User: Alpha-Rep4, from Methanothrix, presents a mostly helical site where greasy side chains lie among acids and bases. How can a nanobody cover the former while accommodating the latter?

The target: MLGSVQYAGGENEVDRIERVDNRNSEDITDINNSEKVHSLIQVLMGNDDGRTRADAAMSLGEIGDASAIEPLIKALNDKDDRVRVGAAVALGRICDAKTVNPLIEALNDSVSMVRQLAAFSLSRIGDPRAVNPLIEALDDE

The starting nanobody: QVQLQESGGGLVQAGGSLRLSCAVSGIDINNYDMYWYRQAPGKQRELVAIILREGPTFYADSAKGRFTISRDNTKNTVYLQMDNLKPEDTAVYYCNALRDGLHYWGQGTQVTVSS

The predicted pose of the binder on its target:
Amino acid sequence: MLGSVQYAGGENEVDRIERVDNRNSEDITDINNSEKVHSLIQVLMGNDDGRTRADAAMSLGEIGDASAIEPLIKALNDKDDRVRVGAAVALGRICDAKTVNPLIEALNDSVSMVRQLAAFSLSRIGDPRAVNPLIEALDDE
Amino acid sequence: QVQLQESGGGLVQAGGSLRLSCAVSGIDINNYDMYWYRQAPGKQRELVAIILREGPTFYADSAKGRFTISRDNTKNTVYLQMDNLKPEDTAVYYCNALRDGLHYWGQGTQVTVSS
């Protein structure tokens, strides 16, 4: 009842991790970005539902820690398109050269939102490897 | 502290339009990526639209061409214009913001599209 925002769709593991990491929780003493990132990576790579894994991907991108790069690259091939969308956004926020080739492959995703976000993320990174793939993607879109 | 309040839902006939609003307090939406999700009865919540803090917008295939996400930073409000509505669009619609590794959700607004 005391919360500032009520979750009508229910709280998931990502909501719990993010809420508990904040402030002065004694039960999660010494929480830092490294521990939060590790927990979110475990959710992303674990057996939670697609919404929860996608939320983890998006949160990891907002944090921007480089340790999430490889898990997020793997998430670009997730069976759940929500996870692939979250990964594409997240990798564009991190802006690392390692992500360019995986994002180029995502330009061919079956889901339009994944293709569009991959293209936007590649344009943000600005790596020359993406120039021709992006030109071809714009012609299709 | 951060609060999201959706409004603008209701009952509409197929082919009709609705404009959903999400009034936000506690953050400046200009600095955040903003999202619309929906959850139909018996289904998992799904992403419908994104507006990135830089301005670009993105849509799920089910919404592309019919829905438009936008924002008014002076009112700190995000909108979802929904045109050519179909019964399949019937759902509770939620707006969402991501800050400091935390997703903030509104309570949702019901959209019901009758055939």

Reply: Mutations let us probe that, each trial being compared with the incumbent, the best design so far. All structures and binding outcomes here are computed, not measured. Numbering runs sequentially along each chain, without an antibody scheme.

User: Is L52→I with D100→T a stronger binder, weaker, or unchanged?

Reply: Weaker, by prediction. In CDR2, I52 still touches target F120. In CDR3, T100 rests against target E62, giving up a backbone hydrogen bond to target K36. Several framework contacts also disappear, and neither mutation can be blamed alone.

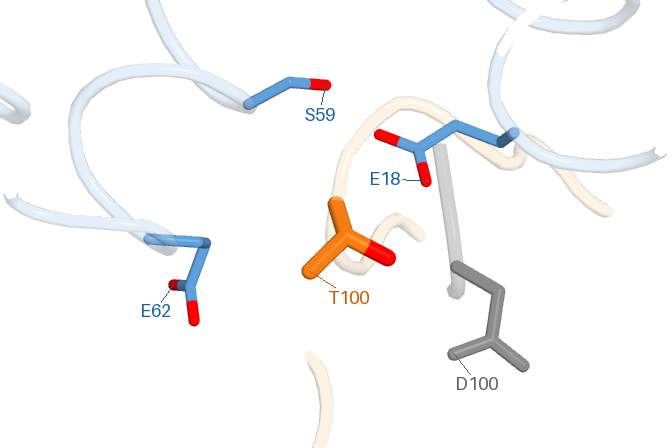
D100→T near target E18, S59 and E62, with the old binder overlaid on the new pose (old side chain gray, new orange, target blue). Dashes in these pictures mark polar contacts in a single prediction; the discussion ignores those that don't recur across predictions.

User: How do I29→S and D100→E affect the favourability of binding?

Reply: Predicted favourability rises, and both carry forward. Position 29 in CDR1 has no steady contact either way, while the backbone bond at 100 moves from target K36 to E62. These contacts don't clearly explain the gain.

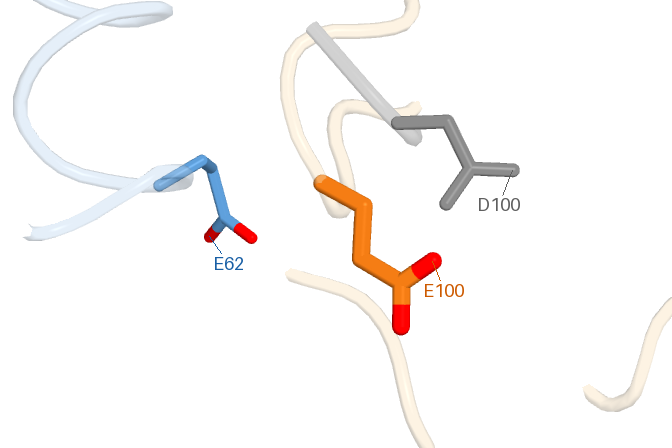
D100→E beside target E62.

User: How does Y35→Q with L52→I bind compared with the incumbent?

Reply: Far more weakly, in the model. I52 keeps target F120, but Q35 in CDR1 loses tyrosine's contact with target M58, and the pose shifts. A polar amide probably covers methionine less well than a ring.

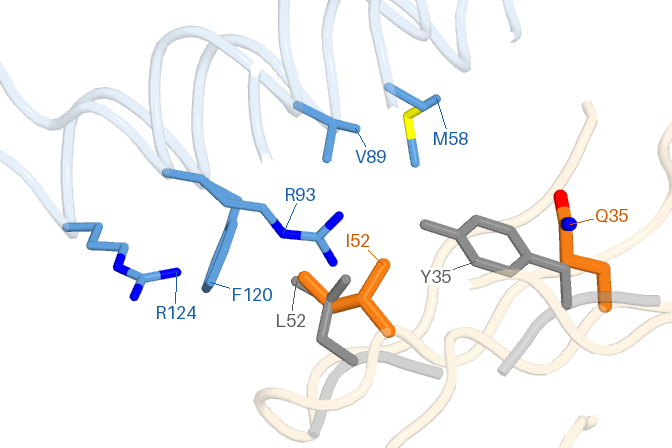
Y35→Q and L52→I with target M58, V89 and F120.

User: Would F58→L with L102→Y loosen or tighten the hold?

Reply: It is expected to tighten, so both are kept. L58 in CDR2 retains target Q116 and L117 but loses F120, while binder I50 gains L117. Position 102 in CDR3 switches from target E18 to K36, whose long side chain may suit a ring.

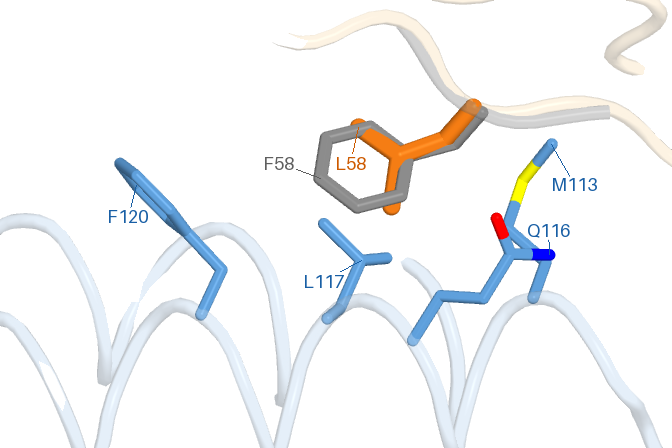
F58→L with target M113, Q116, L117 and F120.

User: Do L58→F and E100→D give the target a stronger partner?

Reply: No, a weaker one is predicted. F58 regains target F120. D100 keeps the backbone bond that E100 now makes to target K36, but puts its charge near target E62, so repulsion may contribute.

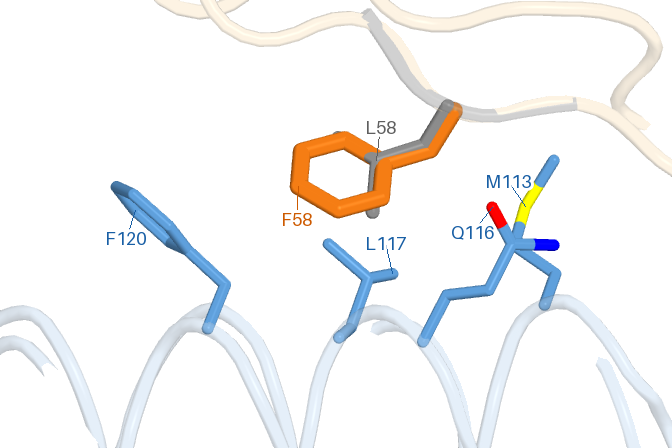
L58→F with target Q116, L117 and F120, the old binder overlaid on the new pose.

User: Classify L58→F with R99→Y: stronger, weaker or unchanged?

Reply: Stronger, as computed, and this becomes the incumbent. F58 again reaches target F120, plausibly a favourable meeting of rings. Position 99 in CDR3 only grazes target E62 before and after, while framework contacts form with target R82, V85 and S112. The credit cannot be divided, but E100→D now looks the likelier liability in the previous trial.

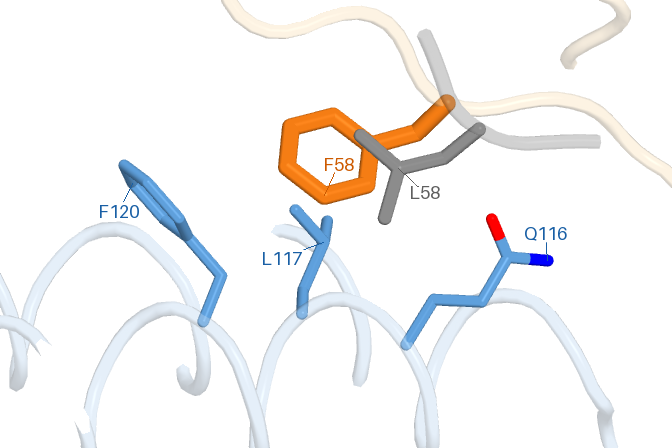
L58→F with target Q116, L117 and F120.

User: What do E54→D and Y102→V do to binding favourability?

Reply: It is predicted to stay about level, and the incumbent stands. The shorter acid in CDR2 keeps the salt bridge to target R124 but loses R93, and V102 merely brushes target K36. Neither lost contact seems essential.

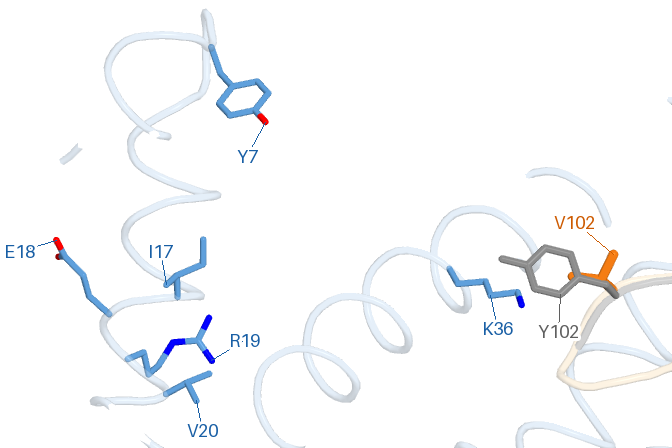
Y102→V near target E18 and K36.

User: Describe how G101→K with Y102→V binds.

Reply: Much more weakly, in the prediction. G101 in CDR3 hydrogen-bonds through the backbone to target S59 and E62. Lysine keeps only the E62 bond and presses against target E62 and I63. V102 moves to target E18, and binder E100 loses K36. Since V102 was just tolerated, suspicion falls on replacing glycine.

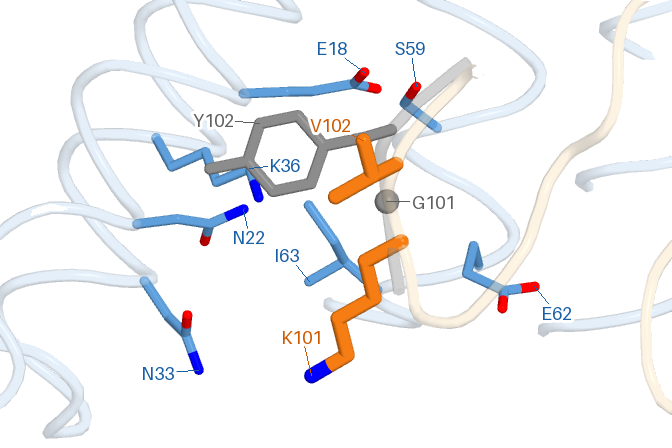
G101→K and Y102→V with target E18, K36, S59, E62 and I63.

User: Would E100→G with Y102→E alter the hold?

Reply: Its modelled strength stays about the same, so neither is adopted. G100 preserves both backbone bonds, now to target K36 and E62, which need no side chain. E102 replaces ring contact with a salt bridge to K36, possibly an even trade.

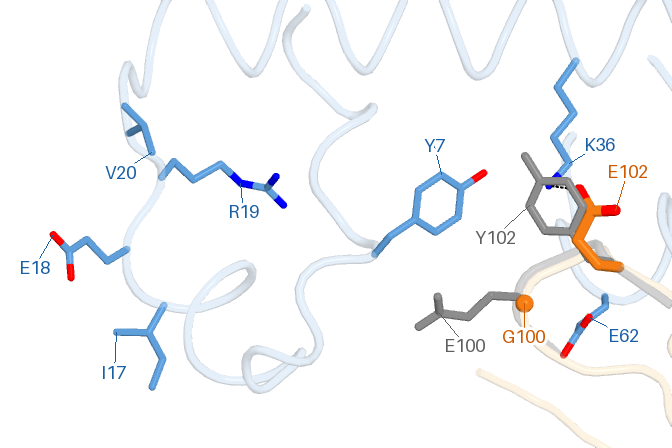
E100→G and Y102→E with target K36 and E62.

User: Do F58→L and L98→K make a stronger partner?

Reply: No, a far weaker one is expected. L58 loses target Q116 and F120. L98 in CDR3 lies against target M58, S59 and E62; lysine keeps M58 and hydrogen-bonds to S59, but the pose shifts and binder Y35 loses M58. Leucine at 58 once featured in an improvement, so charge at 98 is the likelier problem.

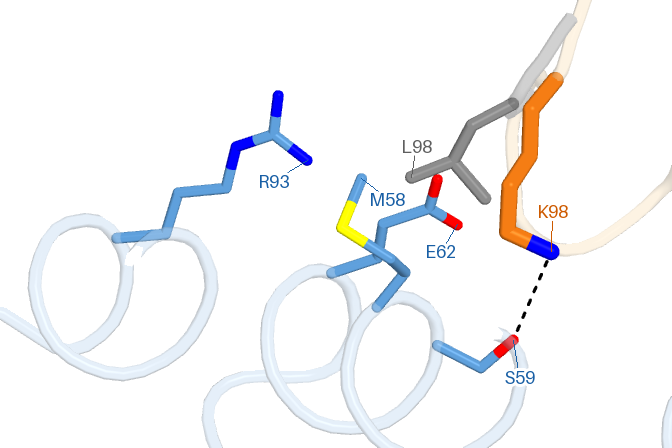
L98→K with target M58, S59, E62 and R93.

User: Is I50→L with P56→S stronger, weaker or unchanged?

Reply: Far weaker, by prediction. These CDR2 positions still touch target M113 and F120 respectively, but hydrogen bonds elsewhere to target Q116, S112 and K36 vanish. Isoleucine's branching or proline's rigidity may help position the loop.

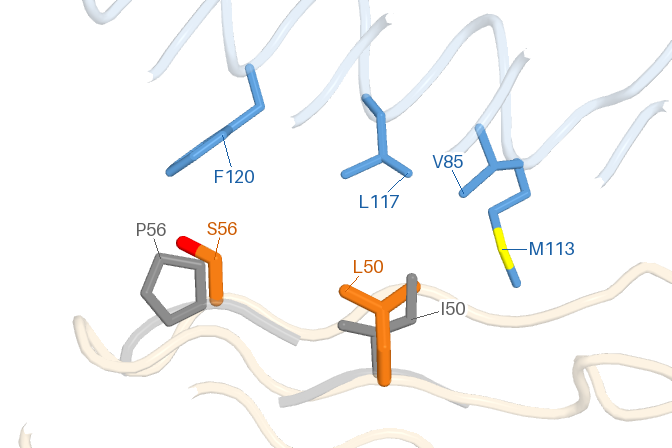
I50→L and P56→S with target V85, M113, L117 and F120.

User: How does favourability respond to F58→M and Y104→F?

Reply: Computed favourability drops sharply. M58 of the binder keeps phenylalanine's partners and adds target M113; position 104 has no steady contact either way. Binder E100 and G101 each lose a backbone bond, but the local contacts don't explain why.

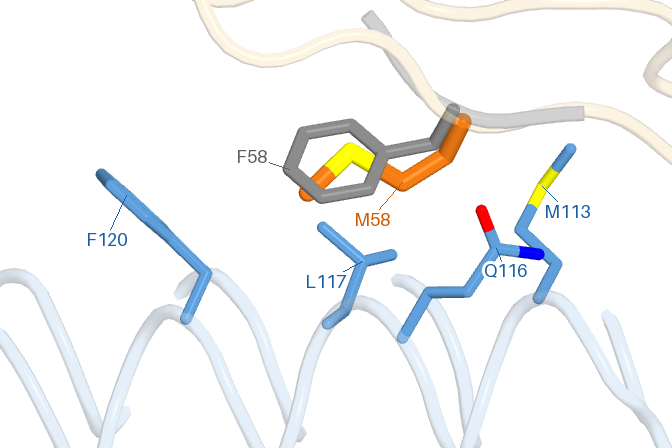
F58→M with target M113, Q116, L117 and F120.

User: How does Y99→D with G101→L compare?

Reply: Predicted binding is far weaker. D99 still only skims target E62. L101 trades glycine's backbone bonds for contact with target K36 and I63, and binder E100 loses both of its own. Bulk at 101 may distort the loop, though the added acid could also hurt.

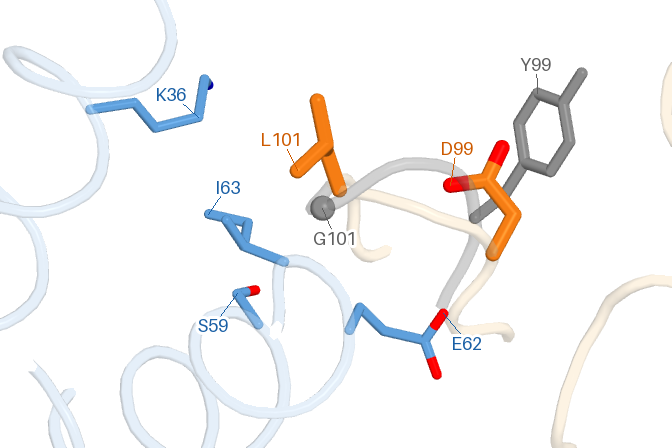
Y99→D and G101→L with target K36, S59, E62 and I63.

User: Would Y35→D with L98→V help or compromise the hold?

Reply: It is expected to compromise it severely. D35 loses target M58, and the shorter V98 hardly reaches it, probably leaving that methionine poorly covered. CDR3 also lets go of target K36.

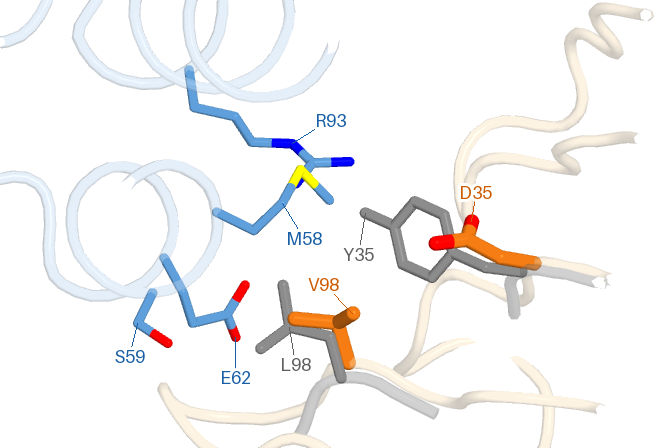
Y35→D and L98→V with target M58, S59 and E62.

User: Do Y35→G and Y102→K yield a stronger partner?

Reply: No, a much weaker one in the model. G35 has no side chain to cover target M58. K102 leaves target K36 for E18, perhaps avoiding a like charge.

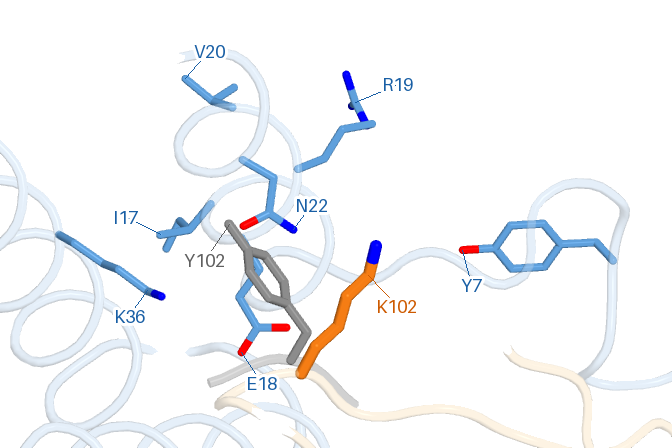
Y102→K with target E18 and K36.

User: Sort Y59→H with L98→Y: stronger, weaker or unchanged?

Reply: Far weaker, as predicted. H59 in CDR2 preserves the backbone bond to target Q116. Y98 adds hydrogen bonds to target M58 and S59, yet the pose shifts and binder E100 loses both backbone bonds. The ring may be too large here.

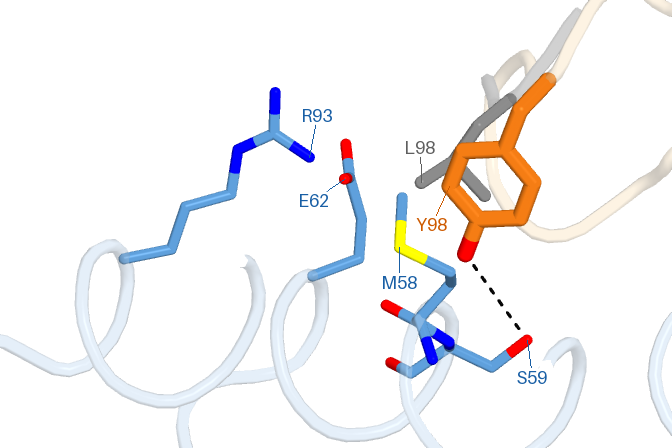
L98→Y with target M58, S59, E62 and R93.

User: What happens to favourability with G101→N and Y102→F?

Reply: It falls in the prediction. N101 keeps both backbone bonds while adding contact with target E62 and I63. F102 moves from target K36 to E18, and binder E100 loses K36, as with every replacement of G101.

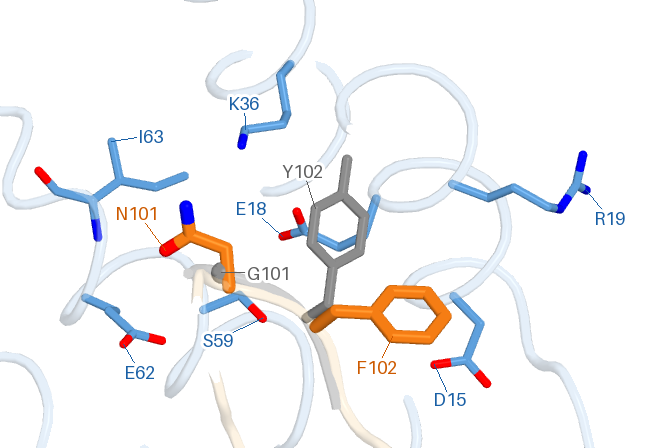
G101→N and Y102→F with target E18, K36, S59, E62 and I63.

User: How does R53→K with H103→K bind against the incumbent?

Reply: More weakly, as modelled. K53 in CDR2 keeps the salt bridge to target E62 but packs less against it. K103 in CDR3 gains a salt bridge to target D55, giving up histidine's contact with target M58 and hydrogen bonds to S59 and D55's backbone. The new charge pair apparently fails to compensate.

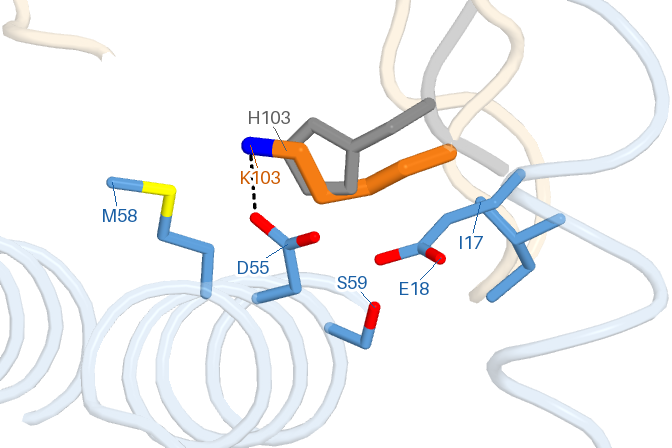
H103→K with target D55, M58 and S59.

User: Which design comes out best, and what does this target want?

Reply: The incumbent from trial 6, carrying I29→S, R99→Y, D100→E and L102→Y. It is predicted to bind far better than the start, with a confidently modelled interface.

Its sequence: QVQLQESGGGLVQAGGSLRLSCAVSGIDSNNYDMYWYRQAPGKQRELVAIILREGPTFYADSAKGRFTISRDNTKNTVYLQMDNLKPEDTAVYYCNALYEGYHYWGQGTQVTVSS

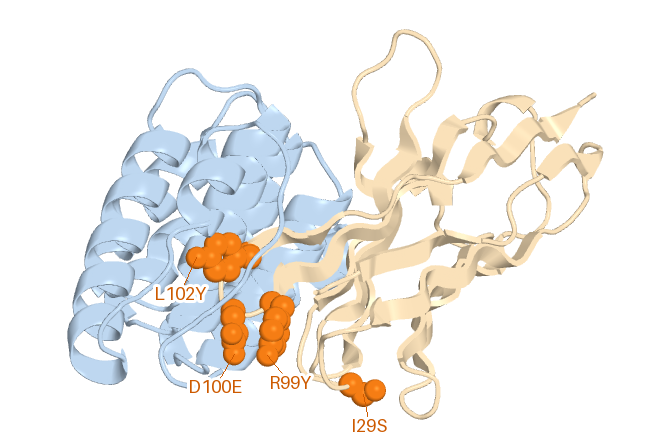
The final complex, target pale blue and binder pale orange, with side chains that differ from the start as orange spheres.

Because mutations came in pairs, single-position preferences are inferences. The predictions favor covering target M58 with an aromatic Y35, a medium-sized nonpolar L98 and H103. They favor nonpolar binder residues I50, L52, P56 and F58 over target M113, L117 and F120, with leucine also workable at 58. Around these patches, binder R53 pairs with target E62, and binder acids D33 and E54 with target R93, E54 also reaching R124.

In CDR3, they favor glycine at 101 and intact backbone bonds to target K36, S59 and E62. Position 100 accommodates glutamate or glycine, and 102 tyrosine, valine or glutamate. They argue against losing the ring at 35, putting charge or a different size at 98, or adding a side chain at 101, even when that creates new contacts.